# Reviewing a helical minibinder for a DUF1330 protein

The target was a DUF1330 domain-containing protein from Roseobacteraceae. Its site combined a helical face, running from Pro16 to Glu31, with neighboring strands bearing Val9, Ile11, Arg40 and Ser55.

Target sequence: MPVKVIALVTINDDQPRALAAYLEATLPLLEAVGGSITQRFTVQGQVVGSMPARSVMIIDYPSYEAVQELFESEAYQNIIPTRNLAFKDYTVSVVSMETTVI

The starting binder had 64 residues, with two helices and a short C-terminal tail.

Starting sequence: SNSISSEDIREKIKILLRLIARLYRLEKAAGKAGDASKAENKKKIAETRKEIKSVMDELQDYFA

The predicted pose of the binder on its target:
Amino acid sequence: MPVKVIALVTINDDQPRALAAYLEATLPLLEAVGGSITQRFTVQGQVVGSMPARSVMIIDYPSYEAVQELFESEAYQNIIPTRNLAFKDYTVSVVSMETTVI
Amino acid sequence: SNSISSEDIREKIKILLRLIARLYRLEKAAGKAGDASKAENKKKIAETRKEIKSVMDELQDYFA
Repeated sequence: MPVKVIALVTINDDQPRALAAYLEATLPLLEAVGGSITQRFTVQGQVVGSMPARSVMIIDYPSYEAVQELFESEAYQNIIPTRNLAFKDYTVSVVSMETTVI
Repeated sequence: SNSISSEDIREKIKILLRLIARLYRLEKAAGKAGDASKAENKKKIAETRKEIKSVMDELQDYFA
């Protein structure tokens, strides 16, 4: 069952090496599990509440198990300290799809 | 919703890594010289930092 992931992301401008290392390690992992980034949004401003991040990404995965395979992999676990340097804000949530939308 | 593909992001990562390597070499050389007579090296460092910031801004927009 395909799932969507919402990522809230703000890059740490002070850590370009960490960002490069993170992206270099994780883009192949995303591809390997069949994940793809399908939508991106810039947060222009807040209407209510504080800004959670500068960017919102929607990533499509073929299944919830594919999300687990990526994020629980040894390769991903090894890059978490680099992720913590590369981003000021970084959260990832799996969301449920509604049966009917329109 | 944007046109930036995964190929585009990989290309920007390559550029970023080249700039980071260049900056490292320039800063190492400047540390050894250490004076104002190396003003050209300081200018190259500043230019390289500006290029890195430009790529970082593009990568943030990619996440946008």

Structures and binding changes were computed, not measured, and reflect how a prediction model rated each interface. Every mutation was in the binder, and each mutant was built on and compared with the baseline, the best design up to that point.

## The first helix and the strand contacts

Phenylalanine in place of Ile20, arginine in place of Gln60 and phenylalanine in place of Tyr62 reduced predicted binding. Ile20 had rested on target Pro16 and Arg17, Gln60 had hydrogen-bonded to target Ile11 and Ser55, and Tyr62 had lain against target Ile37 and Arg40. The mutant could not be placed reliably, leaving the cause open.

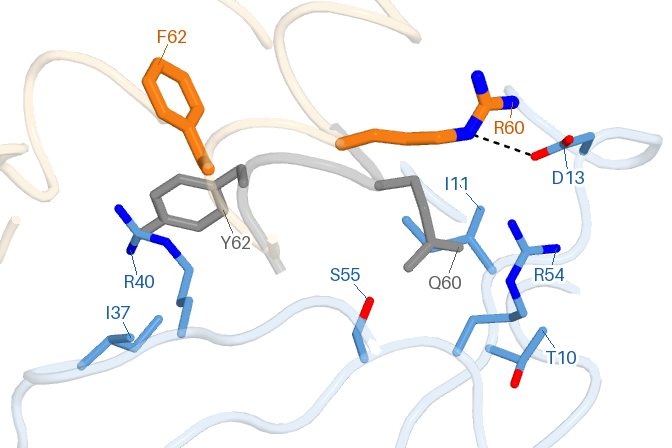
Arginine in place of Gln60 and phenylalanine in place of Tyr62 near target Ile11, Arg40 and Ser55, with old side chains gray, new ones orange and target residues blue. These views use one predicted model apiece and draw its polar contacts as dashes; a bond that most other predictions lack is treated as absent in the text.

Isoleucine in place of Leu17, arginine in place of Ile20 and methionine in place of Phe63 gave a predicted loss, with an uncertain pose. Arginine may have been repelled by target Arg17, and flexible methionine may have fitted poorly where the ring had met target Val9, Ile11 and Phe87.

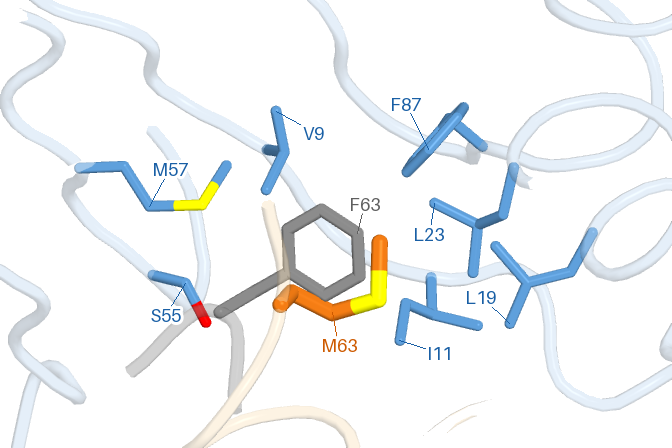
Methionine in place of Phe63, near target Val9, Ile11 and Phe87.

Asparagine in place of Ser3, valine in place of Ile13 and phenylalanine in place of Tyr62 improved predicted binding. Ile13 had packed against target Leu23, whereas valine also reached Ala20 and Glu24, perhaps because a smaller side chain let the helices settle together. Asn3 only grazed the target, and Phe62 kept the backbone hydrogen bond to target Arg40. All three mutations entered the baseline.

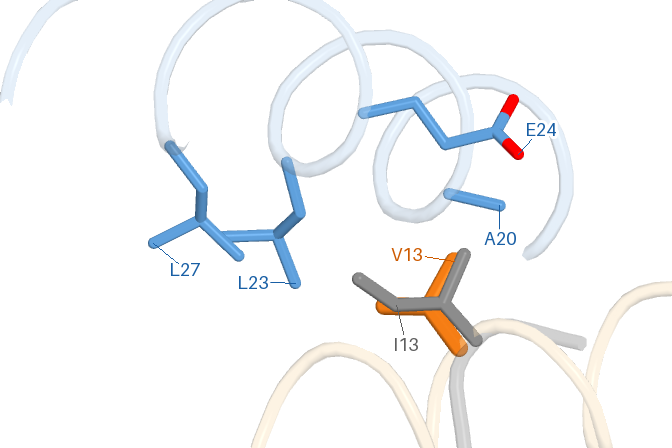
Valine in place of Ile13, beside target Ala20, Leu23 and Glu24.

## The second helix and the chain ends

Valine in place of Ile20, proline in place of Ile52, phenylalanine in place of Leu59 and serine in place of Ala64 produced a large predicted loss. No dependable pose emerged. Proline may have disrupted the second helix where Ile52 met target Pro16, and phenylalanine may have crowded Leu59's partners, target Leu19 and Leu23.

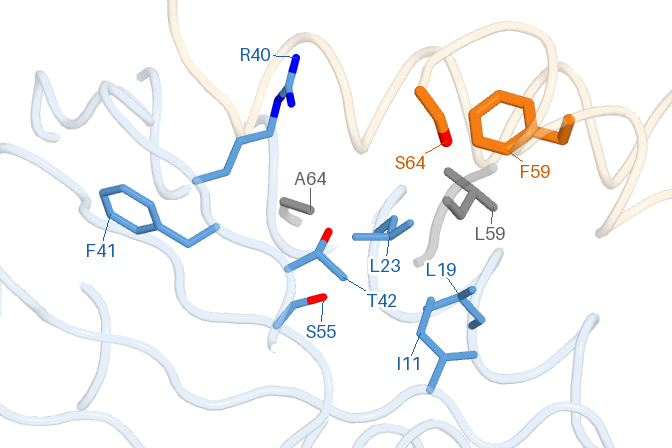
Serine in place of Ala64 and phenylalanine in place of Leu59, overlaid on the earlier pose near target Leu19, Leu23 and Thr42.

With serine in place of Gly34, proline in place of Gln60 and valine in place of Phe63, predicted binding was essentially unchanged. The pose shifted: Pro60 lay on target Met57 without glutamine's hydrogen bonds, and Val63 met target Leu23, Thr26 and Leu27. Ser34 made no lasting contact. New nonpolar packing may have offset the lost bonds, but the baseline stayed.

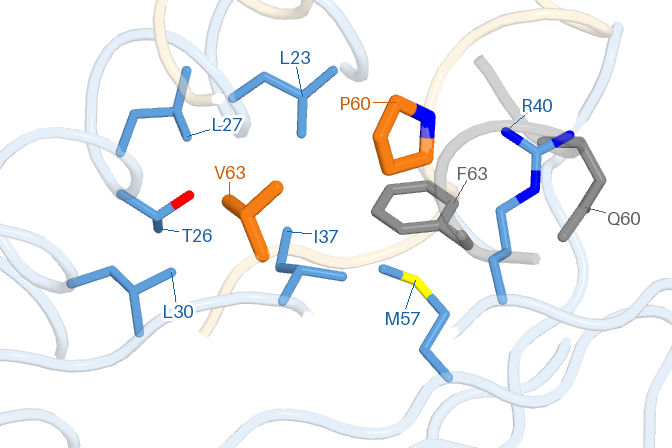
Valine in place of Phe63 and proline in place of Gln60 near target Leu23, Thr26 and Met57, with the old binder overlaid on the new pose.

The mutant with leucine in place of Lys53, glutamine in place of Met56, alanine in place of Gln60 and valine in place of Phe63 was computed to be unfavorable. Its placement was uncertain. Leucine could not retain Lys53's salt bridge to target Asp13, nor alanine Gln60's side-chain hydrogen bonds, and either may have mattered.

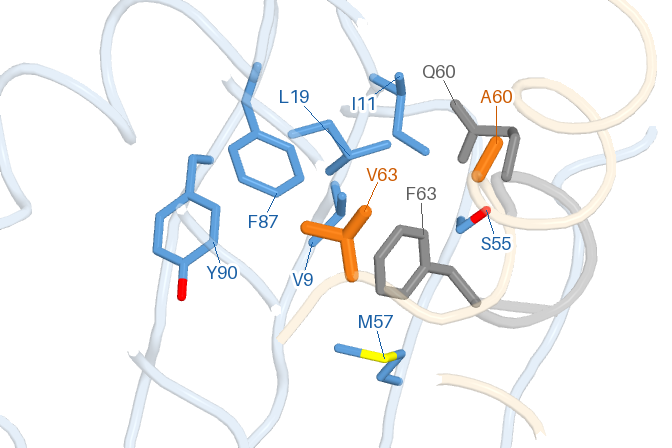
Valine in place of Phe63 and alanine in place of Gln60, overlaid on the earlier pose near target Val9, Ile11 and Ser55.

Aspartate in place of Asn3, glutamine in place of Ile4 and arginine in place of Gln60 sharply reduced predicted binding and left the pose unresolved. Ile4 had packed on target Arg40 and shared a backbone hydrogen bond with target Ile37. Gln60 had touched target Arg54, so arginine there may have met charge repulsion.

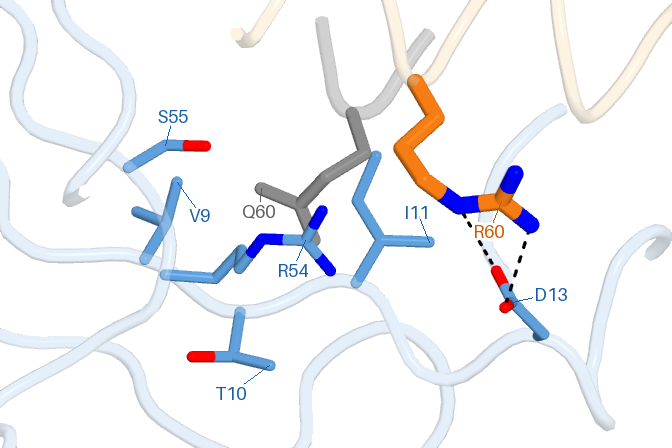
Arginine in place of Gln60, near target Ile11, Arg54 and Ser55.

A predicted loss followed methionine in place of Ile9, isoleucine in place of Val13 and proline in place of Ala64. Without a trustworthy pose, the cause was unclear. The first two mutations altered packing against target Leu23, and proline constrained a backbone that had bonded to target Arg40.

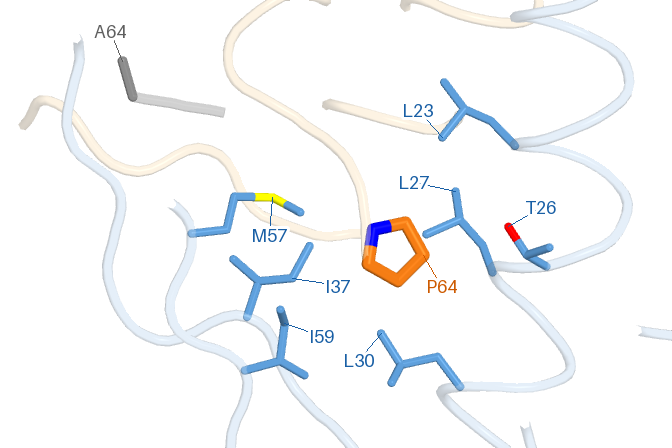
Proline in place of Ala64, overlaid on the earlier pose near target Thr26, Leu30 and Ile37.

Valine in place of Asn3, threonine in place of Gln60 and glutamate in place of Ala64 were computed to be strongly unfavorable, and no clear pose was found. Threonine may have been too short for glutamine's bonds to the target strands, while glutamate added charge where alanine had packed on target Thr42.

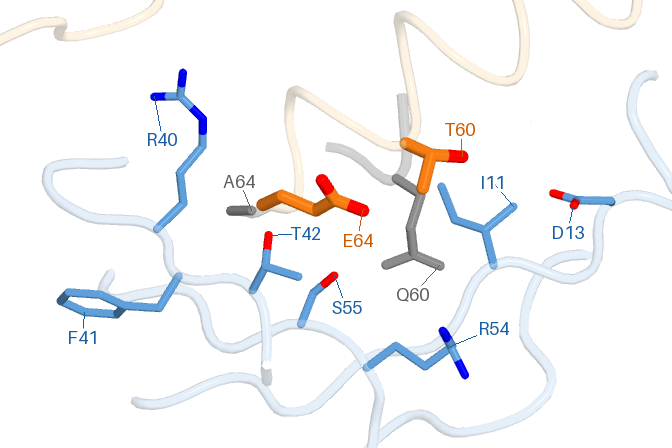
Glutamate in place of Ala64 and threonine in place of Gln60, near target Ile11, Thr42 and Ser55.

Methionine in place of Ile4, glutamate in place of Gln60 and serine in place of Ala64 brought a large predicted loss, again without a settled pose. Glutamate resembles glutamine in shape but its charged side chain cannot donate hydrogen bonds, which may have cost the links to the backbone of target Val9 and Ile11.

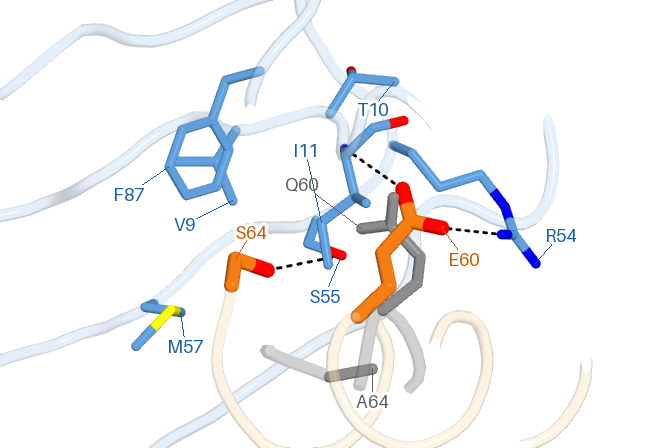
Glutamate in place of Gln60 and serine in place of Ala64, near target Val9, Ile11 and Ser55.

Glutamine in place of Met56, valine in place of Phe63 and isoleucine in place of Ala64 gave a large predicted gain. Ile64 left target Arg40 and Thr42 to pack among Thr26, Leu30, Ile37 and Leu70, its backbone hydrogen-bonding to target Tyr22 and Tyr90. Val63 kept target Val9 and Phe87 and added both tyrosines. Gln56 bonded to the backbone of target Asp13, as methionine's side chain could not, though Gln60 and Phe62 each lost hydrogen bonding.

Gln56 and Val63 had already appeared together in an unfavorable mutant, which suggested that burying Ile64 mattered, although no mutant isolated it. All three were carried forward.

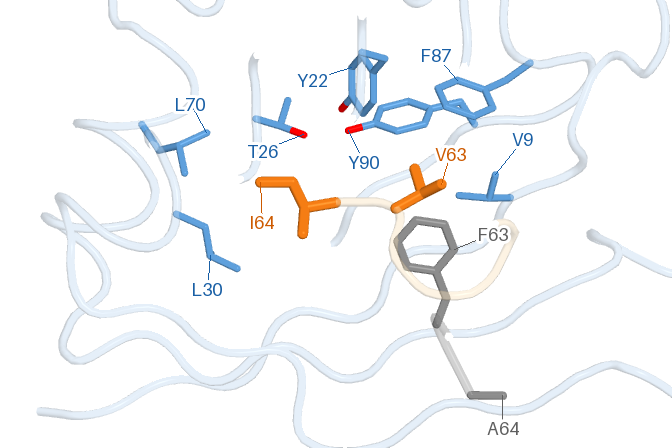
Valine in place of Phe63 and isoleucine in place of Ala64 near target Tyr22, Leu30 and Tyr90, with the old binder overlaid on the new pose.

## The helical face and the tail

Predicted binding fell steeply with tryptophan in place of Ser6, valine in place of Ile9, alanine in place of Val13 and serine in place of Gln60. The pose was unreliable. Ser6 had hydrogen-bonded to target Glu31, and the three smaller residues may have thinned the packing on target Leu27, Leu23 and Ile11.

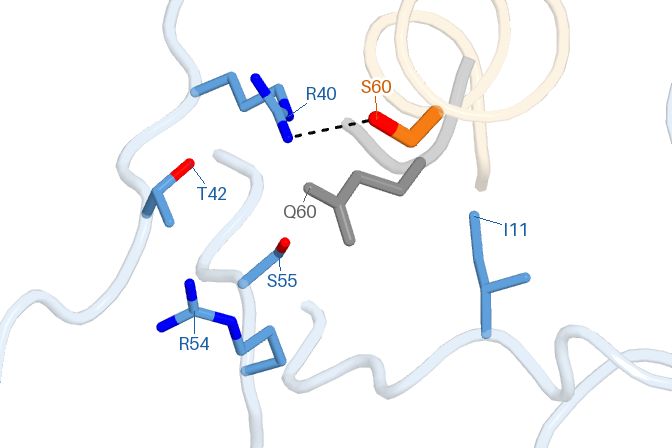
Serine in place of Gln60, near target Ile11 and Ser55.

Lysine in place of Arg10, glycine in place of Leu17, alanine in place of Ile20 and glutamate in place of Tyr24 yielded a predicted gain. Tyr24 had made no stable contact, whereas glutamate formed a salt bridge with target Arg17, a plausible source of the gain. Lys10 preserved the bridge to target Glu31, the binder's new Ala20 still packed on target Pro16 and Arg17, and Gly17 merely brushed target Ala20. Despite some lost packing, including on target Leu27, this mutant became the baseline.

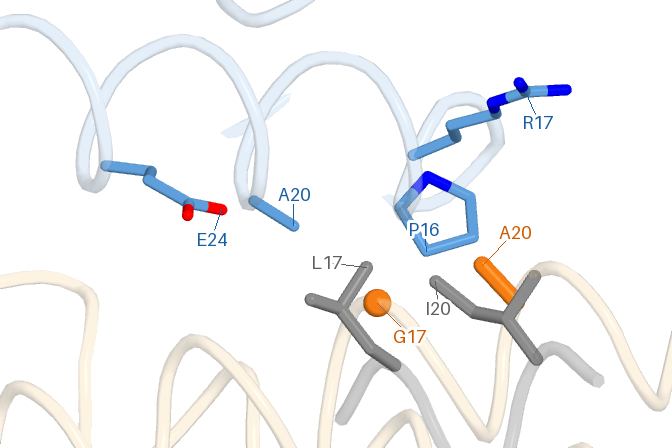
Alanine in place of Ile20 and glycine in place of Leu17, facing target Pro16, Arg17 and Ala20.

Leucine in place of Ser6, leucine in place of Ala30 and glycine in place of Asp61 were computed to be unfavorable. Leu6 packed on target Glu31 without serine's hydrogen bond, and Gly61 gave up aspartate's salt bridge to target Arg40. Leu30 stayed clear of the target.

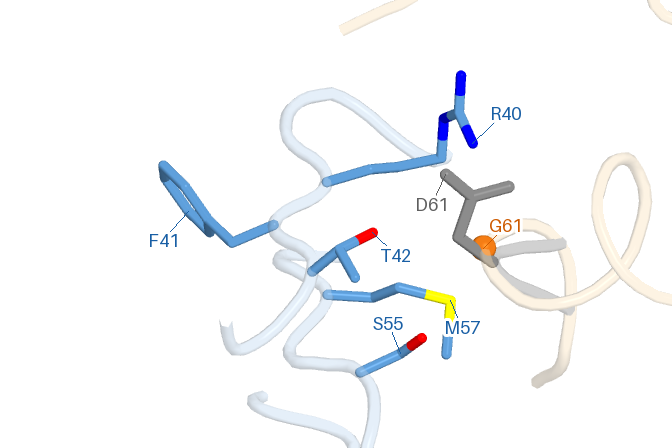
Glycine in place of Asp61, near target Arg40 and Met57.

Leucine in place of Ser6, arginine in place of Gly31 and glycine in place of Asp61 also reduced predicted binding. Arg31 found no partner, and added packing on target Leu27 did not compensate. The two shared mutations pointed to the lost polar links with target Glu31 and Arg40, without showing which mattered more.

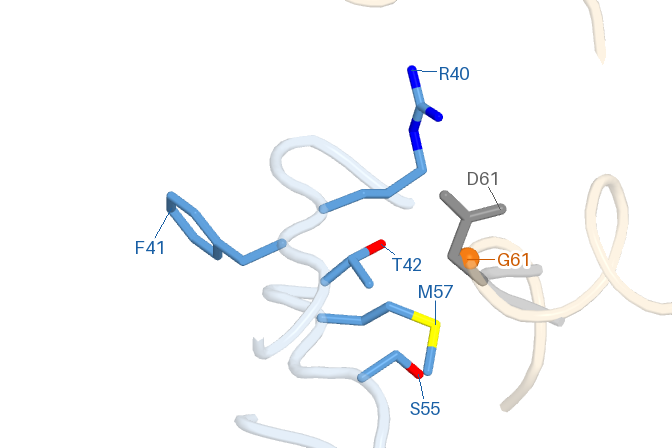
Glycine in place of Asp61, with target Arg40, Thr42 and Met57.

Glutamate in place of Asn2, valine in place of Gly17, isoleucine in place of Glu24 and isoleucine in place of Val63 led to a large predicted loss. Glu2 and Val17 made little or no contact, and the salt bridges to target Arg17 and Glu31 both disappeared. Ile63 traded target Tyr22 and Tyr90 for Ile11 and Leu19, suggesting that one extra methylene could reseat the tail.

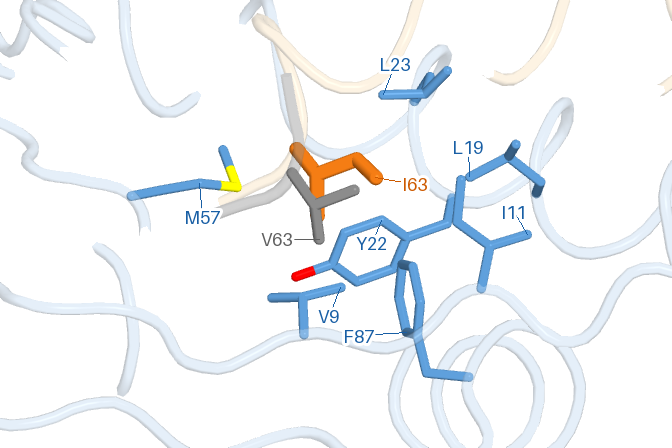
Isoleucine in place of Val63, among target Val9, Ile11, Tyr22 and Phe87.

Predicted binding was greatly reduced by valine in place of Leu16, methionine in place of Ala20, glycine in place of Glu24 and alanine in place of Phe62. No convincing pose remained. The mutations removed the carboxylate paired with target Arg17 and the ring lying on target Ile37 and Arg40, and both removals may have contributed.

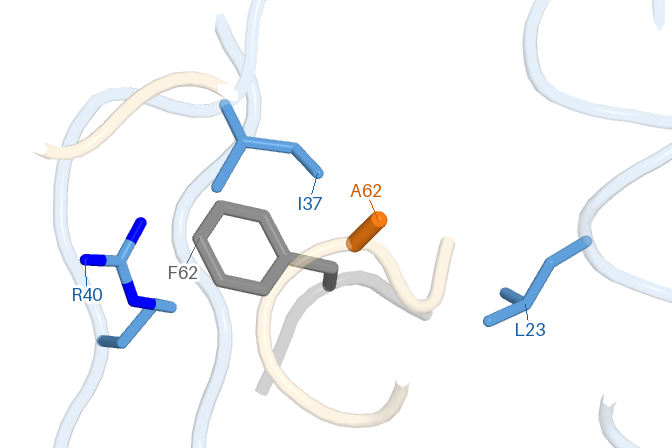
Alanine in place of Phe62, near target Ile37 and Arg40.

Alanine in place of Lys53, asparagine in place of Gln56, serine in place of Asp61 and arginine in place of Phe62 were computed to be strongly unfavorable. Asn56 still hydrogen-bonded to target Asp13, which Ala53, like lysine, only skimmed. Ser61 replaced the salt bridge to target Arg40 with a backbone hydrogen bond, and Arg62 set a like charge against that residue. Val63 also lost target Val9, Tyr22 and Tyr90, so the tail may have been unseated.

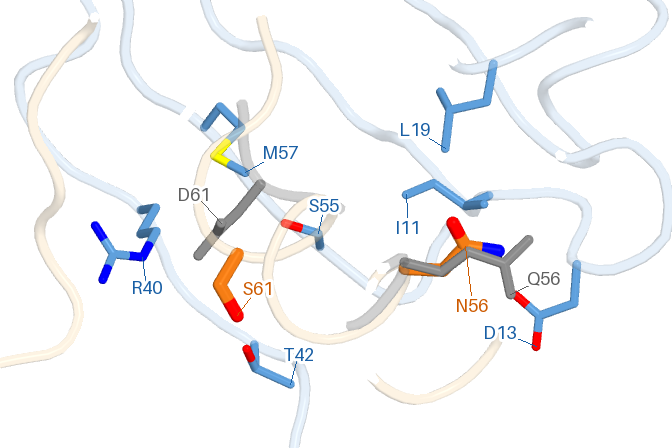
Serine in place of Asp61 and asparagine in place of Gln56, near target Ile11, Asp13 and Arg40.

## The interface as a whole

The best design was the baseline that introduced Lys10, Gly17, Ala20 and Glu24. It also carried Asn3, Val13, Gln56, Phe62, Val63 and Ile64. Its predicted binding was far better than the starting design's, and its interface was modelled with confidence.

Final sequence: SNNISSEDIKEKVKILGRLAARLERLEKAAGKAGDASKAENKKKIAETRKEIKSVQDELQDFVI

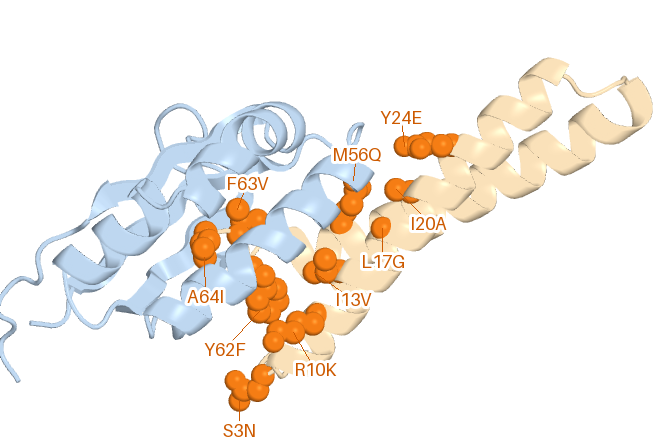
The final complex, with the target pale blue, the binder pale orange and side chains that differ from the start as orange spheres.

Because mutations always came in groups, preferences at single positions remained inferences. The predictions favored a hydrophobic tail: Val63 against target Val9, Tyr22, Phe87 and Tyr90, and Ile64 among target Thr26, Leu30, Ile37 and Leu70. Just before these, they favored an acid at 61 and an aromatic ring at 62, both against target Arg40. Glutamines suited 56 and 60, bonding to target Asp13 and Ser55, although a mutant with proline at 60 held level in a shifted pose.

Along the first helix, the predictions favored compact side chains at 13, 17 and 20, flanked by polar partners: Ser6 and Lys10 for target Glu31, and Glu24 for target Arg17. They weighed against mutants that removed those partners, placed positive charge beside the target's arginines, or put a polar residue or proline at position 64.